Substitutions in an antibody Fv against RuvX

The target is the Holliday junction resolvase RuvX from the Cyanobacteriota/Melainabacteria group: MILAIDPGKDKTGLAVLDEKAAIIDKLVVFARNLPATIQEYTKKHSITEVVIGQSAAGQILAKKLQAESSNIKLSFVSEKNSSLEARQRYWQENKPRGLWKLIPSSLRIPPVPVDDWAAVILGERHLKG

The starting Fv, numbered sequentially along its heavy (H:) and light (L:) chains, with target residues left unprefixed, is: VH: QVQLLESGAELARPGASVKLSCKASGYTFTNLEMQWVRQRPGQGLEWIGAILPLVGTTRYSQKFKGKATLTADTSSSTASMQLSSLASEDSAVYYCARFKRAMDYWGQGTSVTVSS VL: DIQMTQSPSSLSASLGGKVTITCKANQDVDKDVAWYQHKPGKGPRLLIYYASRLGSGISSRFSGSGSGRDYSFSISNLEPEDAATYYCLQNRTLTATFGGGTKLEIK

Structure prediction before any mutation:
Amino acid sequence: MILAIDPGKDKTGLAVLDEKAAIIDKLVVFARNLPATIQEYTKKHSITEVVIGQSAAGQILAKKLQAESSNIKLSFVSEKNSSLEARQRYWQENKPRGLWKLIPSSLRIPPVPVDDWAAVILGERHLKG
Amino acid sequence: QVQLLESGAELARPGASVKLSCKASGYTFTNLEMQWVRQRPGQGLEWIGAILPLVGTTRYSQKFKGKATLTADTSSSTASMQLSSLASEDSAVYYCARFKRAMDYWGQGTSVTVSS
Amino acid sequence: DIQMTQSPSSLSASLGGKVTITCKANQDVDKDVAWYQHKPGKGPRLLIYYASRLGSGISSRFSGSGSGRDYSFSISNLEPEDAATYYCLQNRTLTATFGGGTKLEIK
Repeated sequence: MILAIDPGKDKTGLAVLDEKAAIIDKLVVFARNLPATIQEYTKKHSITEVVIGQSAAGQILAKKLQAESSNIKLSFVSEKNSSLEARQRYWQENKPRGLWKLIPSSLRIPPVPVDDWAAVILGERHLKG
Repeated sequence: QVQLLESGAELARPGASVKLSCKASGYTFTNLEMQWVRQRPGQGLEWIGAILPLVGTTRYSQKFKGKATLTADTSSSTASMQLSSLASEDSAVYYCARFKRAMDYWGQGTSVTVSS
Repeated sequence: DIQMTQSPSSLSASLGGKVTITCKANQDVDKDVAWYQHKPGKGPRLLIYYASRLGSGISSRFSGSGSGRDYSFSISNLEPEDAATYYCLQNRTLTATFGGGTKLEIK
């Protein structure tokens, strides 16, 4: 399995995907809780690789993880348009109802954070490429 | 069309240093580890170490700490390994390999010969 | 570093046959085992990763299995091109470790 991470300033998306890109778990956490959550997931799941968005926040996280744990193999992936794709993916999985249907898909802002869907997108990009 | 092109054969004297290069194409070089492996004549494969080019972090086999130094130049998509204090046992073929869940693409190998 | 004990060190088999190669780790490697084919003058080739998954473009004649410390790799319906040296690799820890290799000859 892989652990995909969409690092953010306040919130971070996490996703666990298997080698067929099936979603095993996904979650939004506060950035301050991220190290403990990663440690829990890498011990609890058979994580063979951690995939991180290539932003400045992602690079800082990668350096920290390799300094703290040498058993984690890391890769980066492009974050280009990942927020837009995460919004689109949210509405595909949570089809709009009522007046939401009247708003064009490009203007519909999900009512909940979709950082976990952004992490899913990053994991899928890695597994595809 | 992932390709890893390694530098040419090296002949060195004991105690010298050599620098091997591995030029990557066909993927985003910065995002994936480059790993290094060697094979001494008549011996099996030995894992040397890995570098994550975007951040420059490295991992080494205990045997090769102090022997090998891994670097990466992101502007030229080139990974390099410097071998120091060469001895006859360092005569081998050295491979670079891209890591994505496993070492899925490999260079053709660089022969290093250490002779007096 | 984790030790990988690969056996046999060499074997010979007939075209169309089947061979099985084993690797035993000295501690649990949680299926983080890959199998490589190596021919002289060429770079190694990934066959199997995560104990049982086929590499990209690899024939289903190659297979792998195992868990914990014990792993096996098989080639069915042997072809002349299968003459090579085969290696297991554990990648669970910071430092990856190859098995000693198995030289396969095709009669």

Every structure and outcome here is a computed prediction, and no binding has been measured.

1. We begin with H:Leu54 to Ile, L:Arg53 to Tyr and L:Leu94 to Asn, which together are predicted to be neutral. In CDR-H2, isoleucine meets the target's Gln54, Gln59 and Phe76 just as leucine does. The tyrosine still touches Glu19 but gives up the salt bridge, while H:Arg101 forms one there, perhaps in compensation. The asparagine loses Ser70 but keeps a backbone hydrogen bond to Asn71. The starting design remains the incumbent.

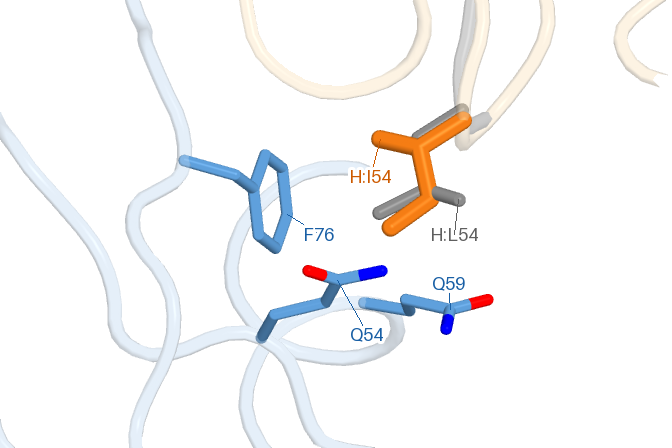
H:Leu54 to Ile is shown beside Gln54, Gln59 and Phe76, with the old side chain gray, the new one orange and target residues blue. Only one of the repeated predictions is pictured each time, with dashes for its possible hydrogen bonds; only those that persist from model to model count as bonds in the text.

2. The next candidate, with H:Thr30 to Val, H:Lys100 to Gly and L:Thr93 to Val, is expected to be a much weaker binder. It has no reliable placement on the target and is dropped. The threonines only graze Phe76 and Asn71, whereas the CDR-H3 lysine hydrogen-bonds to the backbone of His126 and Gly129. Losing that side chain is a plausible cause, though the substitutions cannot be separated.

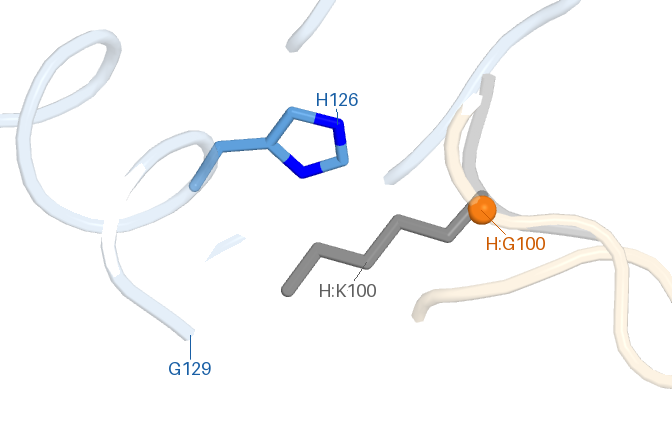
H:Lys100 to Gly is overlaid on the incumbent's pose, near His126 and Gly129.

3. H:Lys100 to Tyr, on its own, is predicted to be strongly deleterious. Tyrosine still lies against His126 and Gly129 and hydrogen-bonds to the backbone of His126 and Leu127, while L:Asp30 loses its bond to Ser46. These contacts hardly explain so large a drop. The missing charge may matter, since the exposed carbonyls at the end of a helix suit a cation. We keep the lysine.

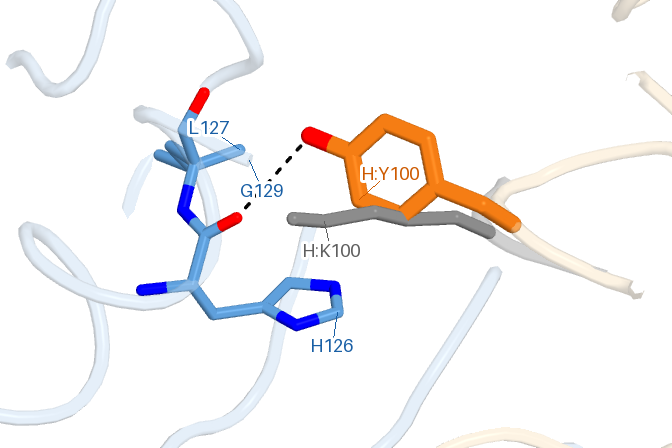
H:Lys100 to Tyr is shown with His126, Leu127 and Gly129.

4. In CDR-L1, L:Asp30 to Ser is predicted to be harmless. Aspartate hydrogen-bonds to Ser46, and the shorter serine makes no lasting contact. That bond therefore seems dispensable, and its loss an unlikely explanation for the previous result. The incumbent stands.

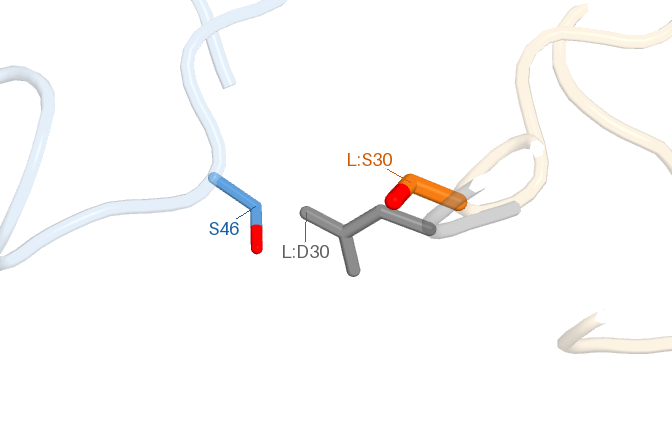
L:Asp30 to Ser is shown next to Ser46.

5. H:Glu33 to Arg, in CDR-H1, is expected to enhance affinity. Glutamate only brushes Gln66 and Leu74, while the longer arginine rests against Lys73. Elsewhere, H:Arg59 bonds to the Gln66 backbone and CDR-L3 draws closer to Asn71, although L:Arg53 loses its salt bridge. With a cation now beside a lysine, the gain probably reflects reach and fit more than simple attraction. This candidate becomes the incumbent.

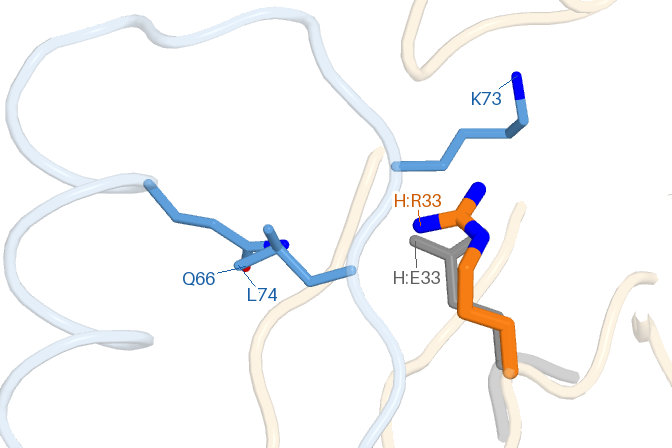
H:Glu33 to Arg is shown among Gln66, Lys73 and Leu74.

6. For H:Val55 to Ile, the predicted effect is neutral. This CDR-H2 valine nestles against Gln59, Lys63 and Phe76, and isoleucine's extra carbon also reaches Ala62. The pocket appears to have room, but filling it brings no clear benefit here, so valine stays.

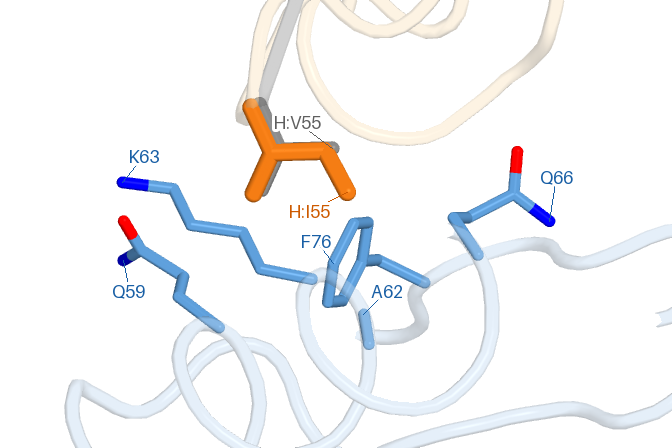
H:Val55 to Ile is shown with Gln59, Ala62, Lys63, Gln66 and Phe76.

7. L:Asp32 to Val is expected to leave affinity about the same. Valine preserves this CDR-L1 position's contact with Thr48 but cannot form the salt bridge to Lys73. A surface ion pair often gains little over hydration, which may be why it can go. The incumbent is unchanged.

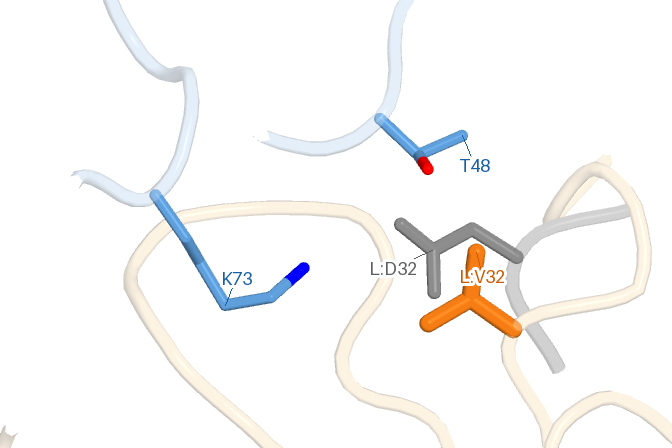
L:Asp32 to Val is shown beside Thr48 and Lys73.

8. In CDR-L3, L:Arg92 to Lys is predicted to be harmless. Arginine hydrogen-bonds to the Ile47 backbone, whereas lysine merely skims Asn71 and Lys73. That bond apparently contributes little, but with nothing gained we retain arginine.

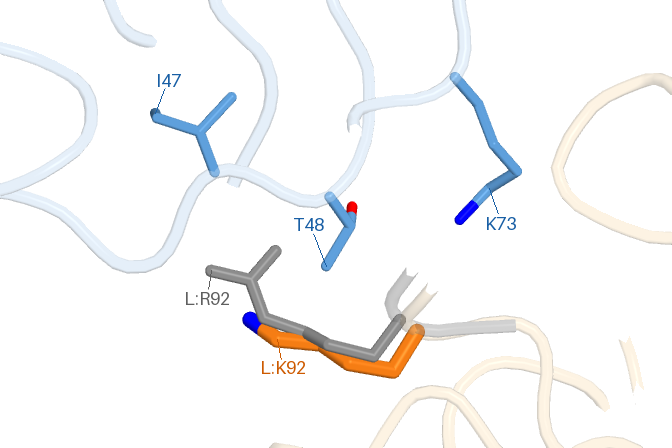
L:Arg92 to Lys is shown with Ile47, Thr48 and Lys73.

9. H:Leu54 to Gly is predicted neither to boost nor to diminish binding. Leucine covers Gln54, Gln59 and Phe76, while glycine scarcely reaches Gln59, and H:Asn31 loses its bond to Gln54. The contacts do not explain this tolerance, though H:Leu52 and H:Val55 still cover Phe76. Leucine stays.

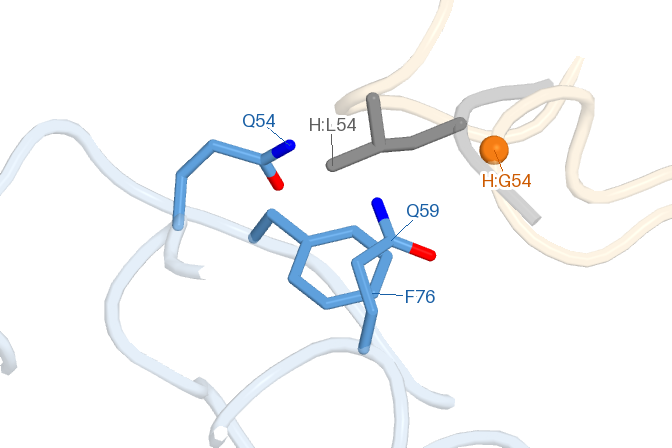
H:Leu54 to Gly is shown near Gln54, Gln59 and Phe76.

10. Pairing H:Lys100 to Arg with L:Gly55 to Ala is predicted to be neutral. Arginine bonds to the backbone of His126 and Leu127, where lysine uses His126 and Gly129. Tyrosine reaches the same backbone groups as arginine yet fares badly, which suggests that charge matters. Position 55 in CDR-L2 stays clear of the target either way. Neither substitution is adopted here.

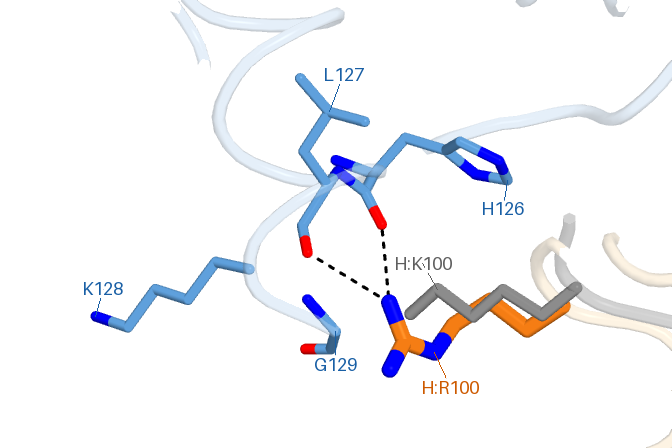
H:Lys100 to Arg is shown with His126, Leu127, Lys128 and Gly129.

11. Together, H:Thr30 to Leu, H:Arg33 to Leu and L:Thr93 to Asn are expected to reduce affinity sharply. The model cannot place this candidate with confidence, and it is discarded. The substitutions replace residues touching Phe76, Lys73 and Asn71, respectively. Losing the helpful arginine may be responsible, but both threonines also change in candidate 2, so they remain suspects.

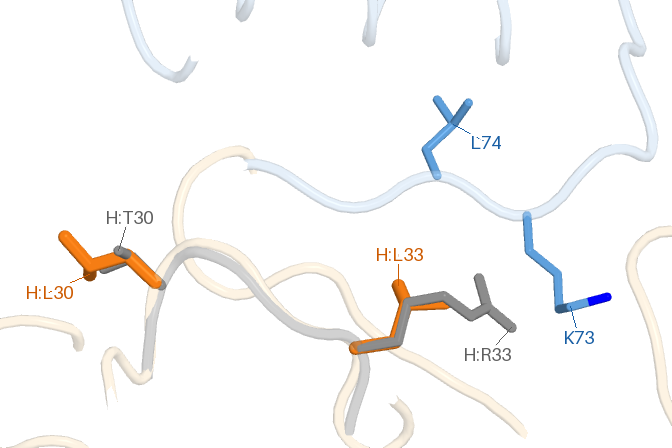
H:Arg33 to Leu and H:Thr30 to Leu are overlaid on the incumbent's pose, with Lys73 and Leu74.

12. Combining H:Val55 to Ile, H:Lys100 to Arg and L:Asp32 to Val is predicted to boost binding. As before, isoleucine adds Ala62, arginine bonds to the His126 and Leu127 backbone, and valine keeps Thr48 without the Lys73 salt bridge. H:Thr57 and H:Arg59 lose their hydrogen bonds to Gln66. Each substitution has appeared in a neutral candidate, so small gains may be adding up, though none can take the credit. All three enter the new incumbent.

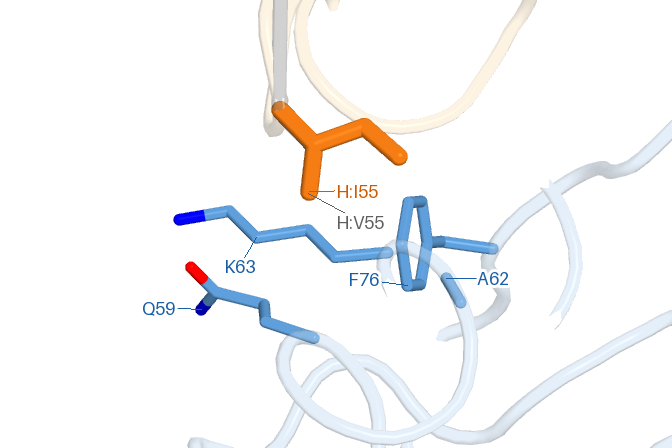
H:Val55 to Ile is shown against Gln59, Ala62, Lys63 and Phe76.

13. H:Arg100 to Glu is predicted to be very harmful. The candidate finds no dependable binding position. Glutamate cannot donate arginine's hydrogen bonds, and its charge would be expected to repel the carbonyls at the helix end. This supports the inferred need for a cation, and arginine stays.

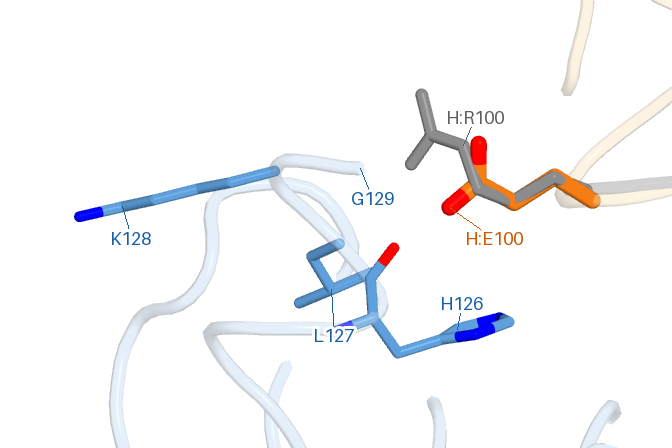
H:Arg100 to Glu is overlaid on the incumbent's pose, near His126, Leu127, Lys128 and Gly129.

14. With L:Leu94 to Pro, we expect neither a stronger nor a weaker binder. Proline lies along Asn71, Ile72 and Lys73 as leucine does, and H:Arg59 gains a bond to Gln66. This CDR-L3 position seems to accept quite different shapes. The incumbent holds.

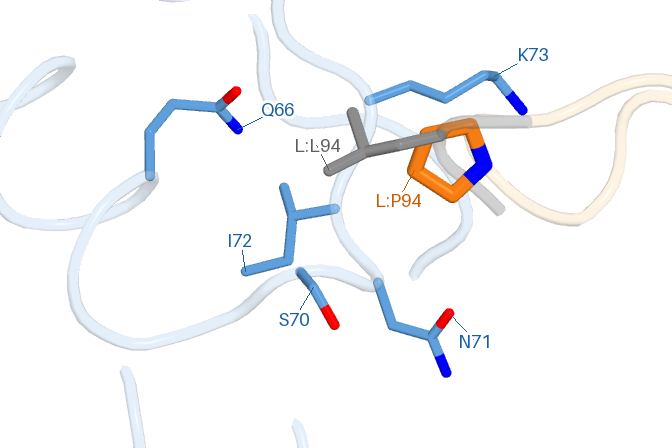
L:Leu94 to Pro is shown with Gln66, Ser70, Asn71, Ile72 and Lys73.

15. H:Phe99 to Glu together with L:Leu94 to Arg is predicted to be beneficial. In CDR-H3, glutamate replaces an aromatic contact with a salt bridge to Lys73. The arginine keeps leucine's contacts, adds hydrogen bonds to Gln66 and the Ser70 backbone, and pairs its own backbone with that of Asn71. H:Arg33 now forms a salt bridge with Glu49 and bonds to the Leu74 backbone, and the new glutamate may offset its closeness to Lys73. Neither substitution is tested alone, and both are kept.

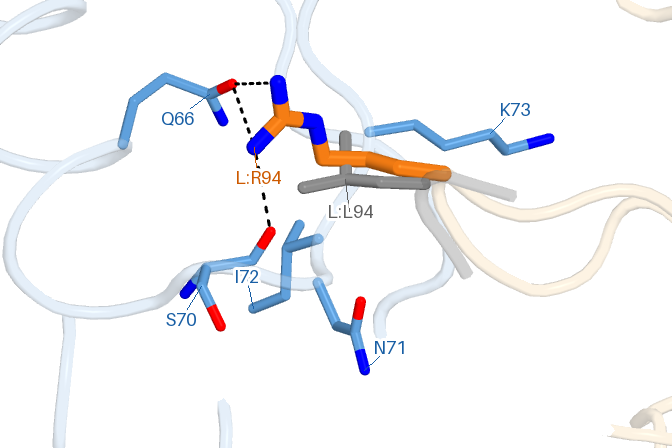
L:Leu94 to Arg is shown with Gln66, Ser70, Asn71, Ile72 and Lys73.

That candidate is the best overall, with a confidently modelled interface, and is expected to be a much stronger binder than the start. It carries H:Arg33, H:Ile55, H:Glu99, H:Arg100, L:Val32 and L:Arg94: VH: QVQLLESGAELARPGASVKLSCKASGYTFTNLRMQWVRQRPGQGLEWIGAILPLIGTTRYSQKFKGKATLTADTSSSTASMQLSSLASEDSAVYYCARERRAMDYWGQGTSVTVSS VL: DIQMTQSPSSLSASLGGKVTITCKANQDVDKVVAWYQHKPGKGPRLLIYYASRLGSGISSRFSGSGSGRDYSFSISNLEPEDAATYYCLQNRTRTATFGGGTKLEIK

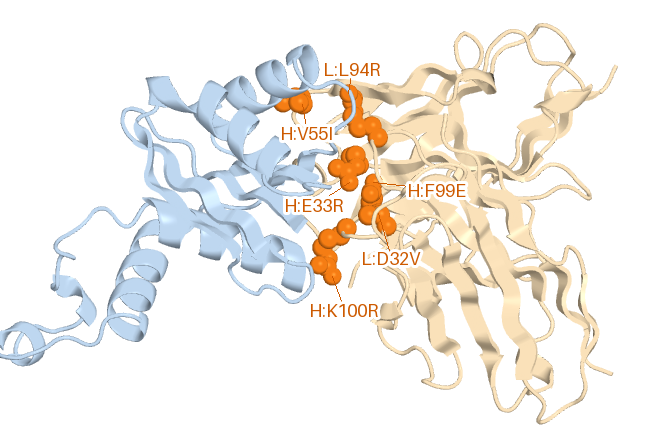
The final complex is shown with the target pale blue, the binder pale orange and the side chains that differ from the start as orange spheres.

So what does this target want? The predictions favor lysine or arginine at H:100, facing the backbone from His126 to Gly129, and arginine at H:33, reaching Glu49 and the strand around Leu74. They favor, as a pair, an acid at H:99 for Lys73 and a long hydrogen-bond donor at L:94 for Gln66 and Ser70. Aliphatic side chains at H:52 and H:55 cover Phe76, and H:Asn31 pairs with its backbone, although H:52 and H:31 are never varied. There is more freedom at H:54, L:30, L:32 and L:92, where contacts can be lost at little predicted cost. The predictions argue against an aromatic or acidic residue at H:100 and, less certainly, against glycine there, leucine at H:33, or replacing H:Thr30 and L:Thr93 together.